# Fitting a Helical Minibinder to the Strands of PCu(A)C

An exposed β-sheet poses an awkward chemical problem: nonpolar side chains lie among charged ones, and a binder must cover the former without stripping the latter of water and leaving them unpaired. Here the sheet belongs to PCu(A)C, a copper chaperone from Bradyrhizobium, and the binder is a helical protein of 93 residues.

Target sequence: MTNARVPASDQIGTDLPLVMTIRNDAAEADALLRVRCGFANFAVKHAVDRGEGAPAMREIKSIPIPENKTIELKHDGYHVMLLQTRQKLTDGEKFTCAVVFQKAGTKETEVQVTRTP

Starting binder: SKKEKRLKKKFEKLAKELYKEVEENIDKYPKDEESKEFILELLEIVRRLIKEGKISIETLKQAIRIILNEMDEYPSTPALEEIRKIFEELEKQ

Folding the sequences together gives this model.
């Protein structure tokens, strides 16, 4: 179950955060491996390191999804960045993206374009 | 820059070779079909963007990292090793 959203953008070729909520009801941890959205060329996964000084983003291979938990993927924690958009994204538009999990497999999710994701 | 253009052209050629190696030797790879299809799609996208002049060196670096992370457990090939060398050079910038 996800509440997936991206910010509206009048620019093509830009990078945008994909914000979503992931619920893992299983008794076993999972991992988000890949995201495929047709409106962007690539997707990367980031962690935010909170050592001394300002938070730093670090690209990671997968996002851990703990068992029996709901987590929100957004800029101040684990998150997904969509790179090089192929089209303008207008507030109110909806797209389908594939999200691939290690245990749960491929899930399609509706992504809402909004001004305040 | 001339160095960036050279690296992009070198990667474009190696990506074509890697695509062919993965496609033709699919039975040798331990990953599932979705992983292999993902790699093939990424290679096609990057090659197209380089050919069209629509990829920055920073985005190329990010794309290569995605590919290498996905192929971490794949058997090594000459093209894959050369791509790793390109990535290492990009990391030093």
């Amino acid at each position: 179950m996800t509440n997936a959203r991206v910010p509206a953008s009048d620019q093509i070729g830009t990078d945008l955060p994909l914000v979503m909520t992931i619920r893992n009801d299983a008794a076993e941890a999972d991992a988000l491996l890949r995201v495929r959205c047709g409106f962007a060329n690539f997707a990367v996964k980031h962690a935010v390191d909170r050592g001394e000084g300002a938070p730093a983003m670090r690209e990671i291979k997968s996002i851990p999804i703990p068992e029996n938990k709901t987590i929100e993927l957004k800029h101040d924690g684990y998150h997904v960045m969509l790179l090089q958009t192929r089209q303008k994204l207008t507030d109110g538009e909806k797209f389908t993206c594939a999200v691939v999990f290690q245990k749960a497999g491929t899930k399609e999710t509706e992504v809402q374009v909004t001004r305040t994701p | 820059s001339k160095k960036e253009k050279r690296l992009k052209k070198k990667f474009e050629k190696l990506a074509k070779e890697l695509y062919k190696e993965v496609e033709e030797n699919i039975d040798k790879y331990p990953k599932d079909e979705e992983s292999k299809e993902f790699i093939l799609e990424l290679l096609e996208i990057v090659r197209r963007l380089i050919k069209e002049g629509k990829i920055s060196i920073e985005t190329l670096k990010q794309a290569i990292r995605i590919i290498l992370n996905e192929m971490d457990e794949y058997p090594s090939t000459p093209a894959l090793e050369e791509i790793r060398k390109i990535f290492e050079e990009l990391e030093k910038q």

All structures and binding effects described here come from computation, not measurement.

In the starting model, binder helices 2 and 3 lie across the target's F42 and V44, with the target's R34, R36, E59 and K61 nearby. Each mutant is compared with the baseline, the best design so far, and substitutions always refer to the binder.

## The rim of the site

The first mutant combines K54Y, R65E and E70Q. The backbone of binder K54 hydrogen-bonds to target Q84, while R65 and E70 form salt bridges with target E59 and R34, respectively. The binder bearing these substitutions is predicted to underperform the baseline, and no reliable complex emerges. Plausibly, reversing one charge and neutralizing another costs both salt bridges, though the contributions cannot be separated.

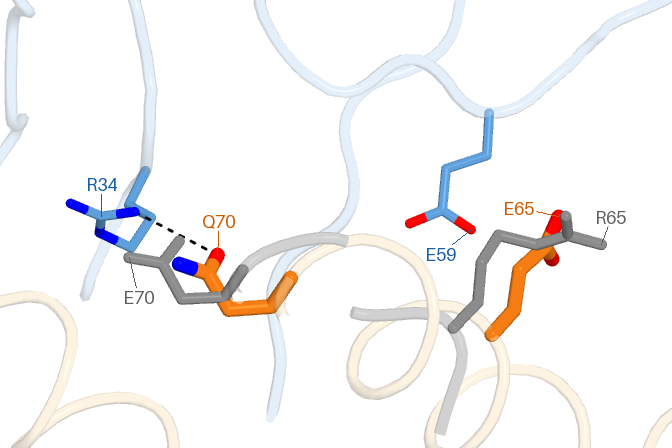
R65E and E70Q beside target R34 and E59, with old side chains gray, new ones orange and target residues blue. Only one of the repeated predictions is pictured each time, with dashes for its possible hydrogen bonds; only those that persist from model to model count as bonds in the text.

Next come E37D, I55P, A63E and E70M. Binder A63 rests on target F42 and E70 pairs with target R34, while E37 and I55 graze target R36 and Q84. The likely effect is much weaker binding. The model cannot place this mutant with confidence. A carboxylate pressed against an aromatic ring is one suspect, and methionine's inability to form a salt bridge is another.

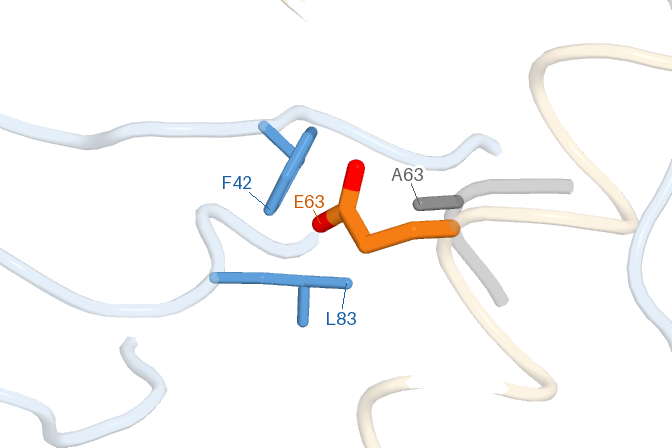
A63E, laid onto the baseline pose, with target F42 and L83.

In the mutant D32L, F38L and L49R, binder D32 starts at the fringe of target R34, F38 lies against target R34 and R36, and L49 against target N41 and F42. In a word, the prediction is worse, and by a wide margin. No dependable pose results. Arginine may bring unwanted charge to a nonpolar contact, and leucine lacks the flat face that phenylalanine offers the target's arginines.

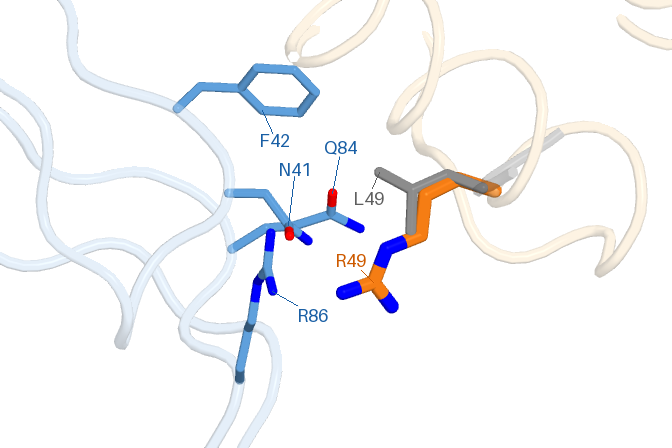
L49R, laid onto the baseline pose, with target N41, F42, Q84 and R86.

## Where helices 2 and 3 meet the sheet

V46A, Q62A and D72E alter binder residues that contact target F42, L83 and K61, respectively, the last through a salt bridge. As a result, predicted affinity is gained, and all three enter the baseline. Both alanines touch the target only lightly, while E72 keeps the salt bridge. Smaller, helix-favoring residues may let the binder settle more comfortably, or the longer acid may reach the lysine more easily.

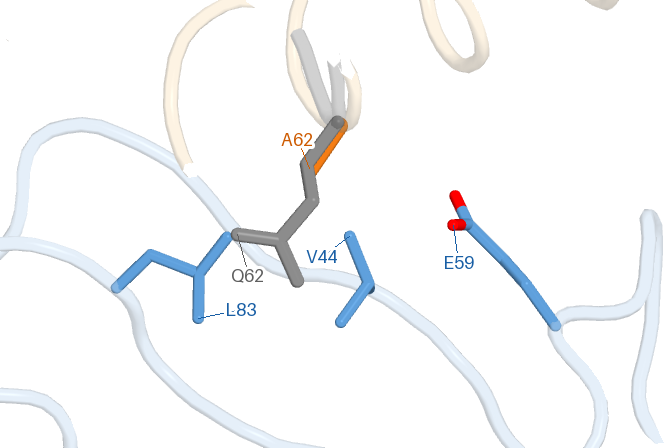
Q62A beside target V44, E59 and L83.

The following mutant carries E34D, A62R and K92N. Binder E34 pairs with target R34 and hydrogen-bonds to T106, A62 brushes target V44, E59 and L83, and K92 has no lasting contact. This binder is predicted to perform like the baseline, which stays. Its D34 bridges to target R34 and R36, and its R62 pairs with target D15 and lies against L83. Extra salt bridges need not bring a net gain, perhaps because charged groups give up water to form them.

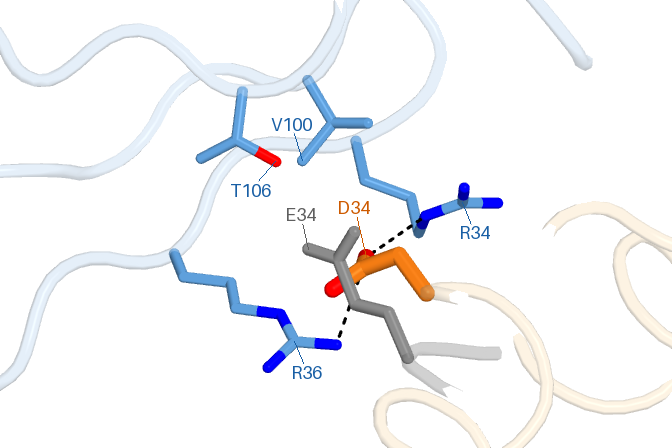
E34D with target R34, R36, V100 and T106.

Consider D32E, F38D, A62V and N69W. Binder D32 makes no steady contact, F38 covers target R34 and R36, A62 is at the edge of the interface, and N69 leans on target K61. Binding is expected to get weaker. Yet binder D38 pairs with both arginines, V62 meets target E59, W69 spreads over target E59, I60 and K61, and E32 grazes target R34. The contacts do not explain the loss, although aspartate is a poor helix former and may be a poor exchange for an aromatic ring.

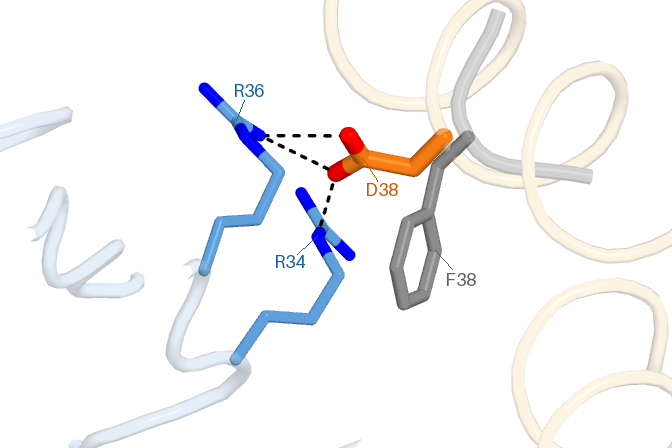
F38D beside target R34 and R36.

The single substitution I66E replaces a binder isoleucine that sits on target V44. The computed verdict is neutral, and the baseline is unchanged. The glutamate still lies against V44 and adds a salt bridge to target K45, but it also approaches the like charge of target E59. Attraction and repulsion may roughly cancel.

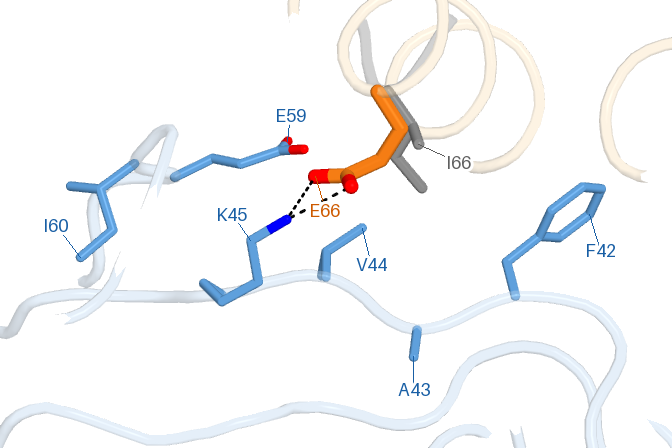
I66E among target F42, A43, V44, K45, E59 and I60.

I66E appears again with Y29S, L42N and I57V. Besides the contact of binder I66 with target V44, only L42 touches the target, at F42. Modelled affinity is gained, and all four substitutions are kept. Binder N42 still meets the ring, E66 pairs with target K45, and I55 packs against target F42. The last two contacts also appear with I66E alone, so the gain probably depends on the other substitutions, separately or in combination with it.

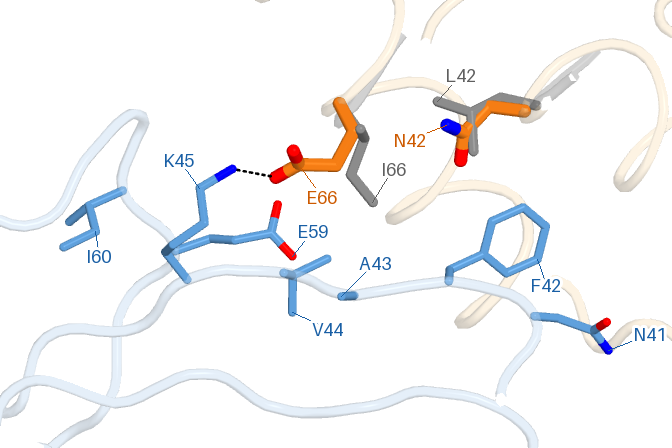
I66E and L42N with target N41, F42, A43, V44, K45, E59 and I60.

## Helix 2 and the target's arginines

E34Q, R48H, I55V and E72I form the next mutant. Binder E34 pairs with target R34 and R36, R48 sits near the like-charged target R86, I55 contacts target F42, and E72 pairs with target K61. This binder is predicted to underperform the baseline badly. Its Q34 barely reaches target R34, H48 has no steady partner, V55 withdraws from the ring, and I72 merely leans on the lysine. Losing charge pairs and nonpolar packing probably outweighs any relief from repulsion.

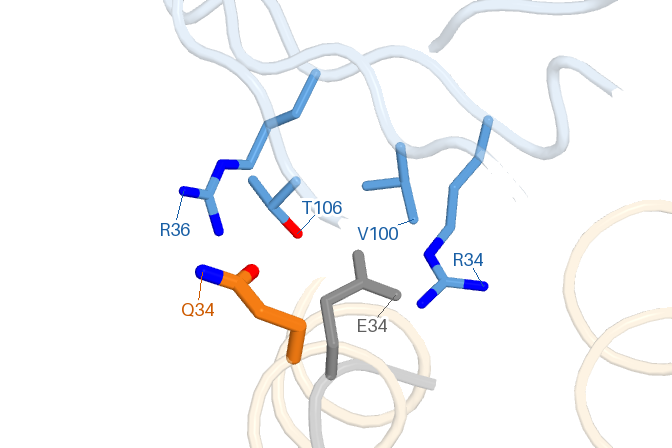
E34Q with target R34, R36, V100 and T106.

D32S changes a binder loop residue with no stable target contact. The likely effect is binding that is neither stronger nor weaker, so the baseline stands. The serine finds no partner either, suggesting that this acid contributes little to recognition.

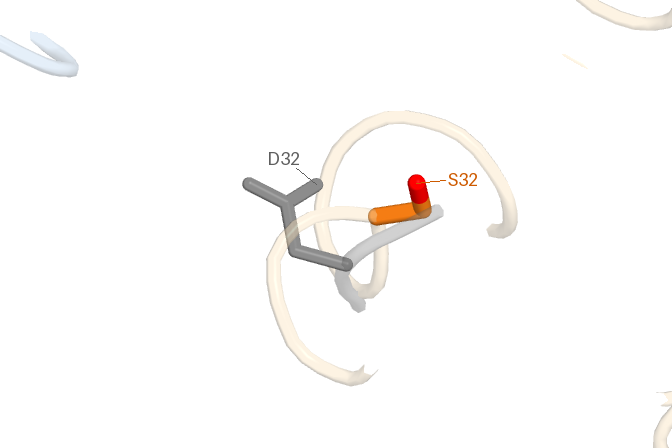
D32S, with no target residue close enough to draw.

Helix 2 then receives E34R, E41Y, A46G and R48Y. Binder E34 and E41 engage the target's R34 and R36, A46 grazes target F42, and R48 neighbors target R86. The prediction can be summed up as far worse, with no trustworthy pose. Removing both acids and facing the target's arginines with another arginine would be expected to spoil the charge match, and glycine may also loosen the helix.

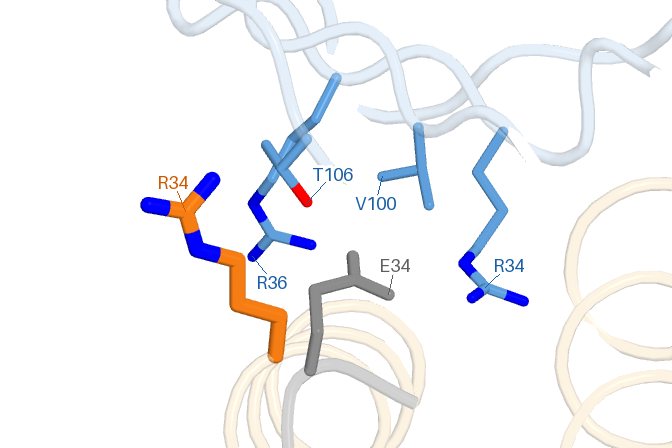
E34R with target R34, R36, V100 and T106.

S35V acts alone, at a binder position that only brushes target R34. Predicted affinity rises, and the valine joins the baseline. It touches R34 just as lightly, so the contacts leave the gain unexplained. Better packing within the binder is one possibility.

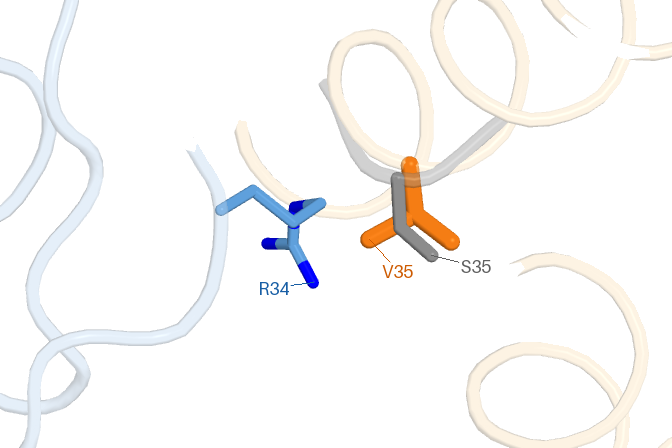
S35V beside target R34.

## The loops and the surrounding helices

The mutant I55V, A63L and E72M changes two binder residues that rest on target F42, together with the partner of target K61. It is predicted to fall far short of the baseline, and its placement on the target is uncertain. Leucine may be too large where alanine fits, as glutamate may have been earlier. However, shortening I55 and removing the charge of E72 have also accompanied a large loss before.

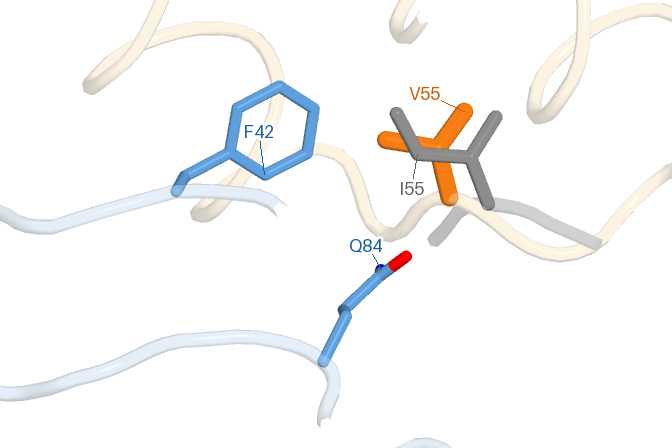
I55V with target F42 and Q84.

E4A, K51R and F87L fall in binder helices 1, 2 and 4, where none of the original residues holds a target contact. Binding is expected to get stronger, and all three are carried forward. The replacements make no steady contact either, so any benefit is presumably indirect, perhaps through the binder's fold.

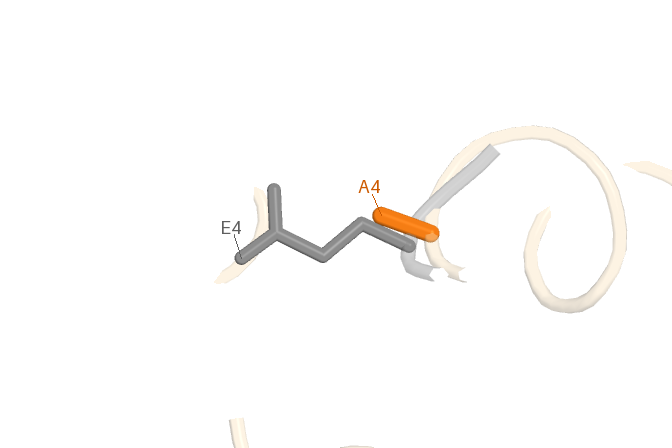
E4A, with no target residue close enough to draw.

Next are E34D, I45M and E72L. Binder E34 pairs with target R34 and touches V100, I45 lies on target N41 and F42, and E72 pairs with target K61. The computed result is much worse. Binder D34 bridges to both target arginines and M45 keeps the same neighbors, but L72 scarcely touches K61, and E41 loses its packing against target R36. Because E34D was tolerated in an earlier mutant, suspicion falls on the lost lysine salt bridge or the more flexible methionine.

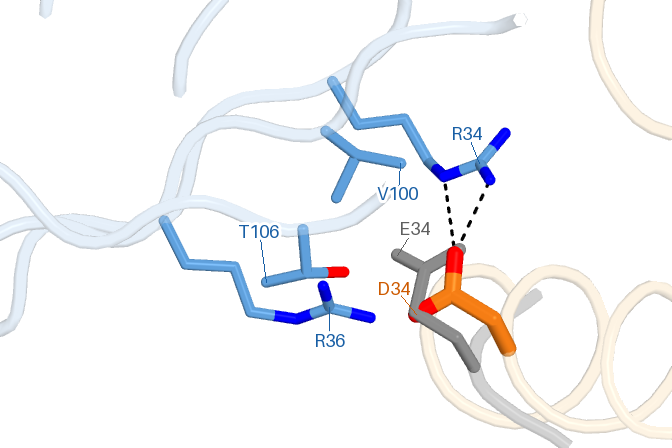
E34D with target R34, R36, V100 and T106.

A46F, A62F and E70K replace two binder alanines, which skim target F42 and the V44, E59 and L83 patch, and an acid paired with target R34. A great deal of predicted affinity is lost, and no convincing complex forms. Lysine should repel the arginine, and rigid rings may crowd positions where a flexible arginine, in the case of 62, found room.

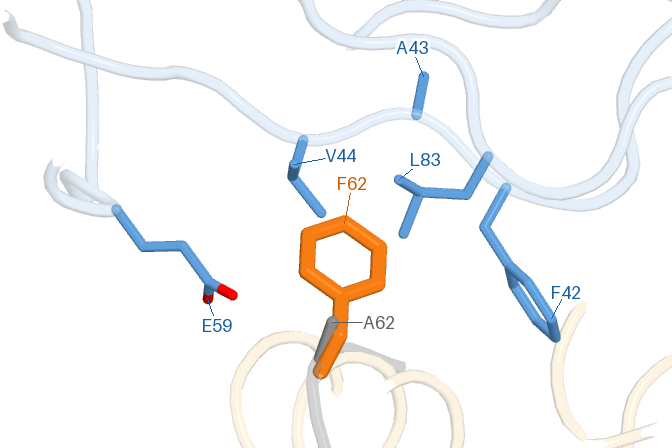
A62F, laid onto the baseline pose, with target F42, A43, V44, E59 and L83.

K5E, I26K, K31L and K36R all replace binder residues without steady target contacts. The binder bearing them is predicted to outperform the baseline and takes its place. The new side chains also stay clear of the target, although binder T59 gains a contact with target Q84. A subtle adjustment of the fold could be responsible, but no single substitution can be credited.

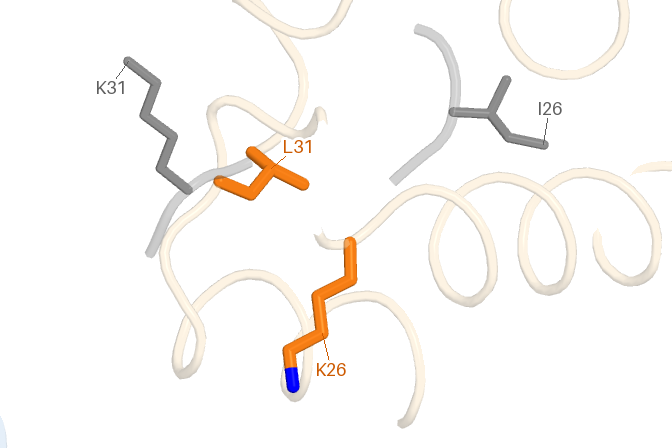
K31L and I26K, with no target residue close enough to draw.

## The interface as a whole

That mutant is the best design overall. It ranks far above the start in predicted binding, and its interface is modelled with confidence.

Final binder: SKKAERLKKKFEKLAKELYKEVEENKDKSPLDEEVREFILENLEIARRLIREGKISVETLKAAIREILNEMEEYPSTPALEEIRKILEELEKQ

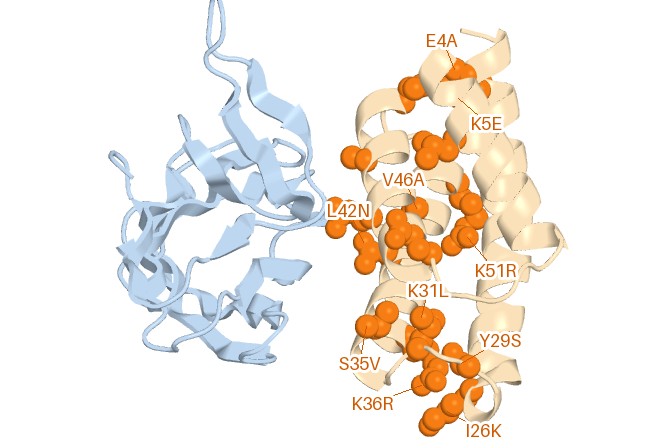
The final complex, with the target pale blue, the binder pale orange and side chains that differ from the start as orange spheres.

The predictions favor a close, mostly nonpolar cover for target F42, supplied by binder I45, L49, I55, T59 and A63, with asparagine accepted at 42. Alanine suits binder positions 46 and 62. Designs with added bulk or charge at 49 or 63, or aromatic rings at 46 and 62, fare poorly, though always alongside other changes.

Around this center, the predictions favor complementary charge: binder acids at 34, 41 and 70 for target R34 and R36, an acid at 72 for target K61, and R65 for target E59. Binder F38 adds a flat face against target R34, while position 66 accepts isoleucine or glutamate over target V44. The clearest thing to avoid is neutralizing or reversing those acids, since every mutant doing so at 34, 41, 70 or 72 is predicted to bind less well. Adding further salt bridges is no guarantee of improvement, and the models also favor changes at the margins and beyond, such as valine at binder position 35.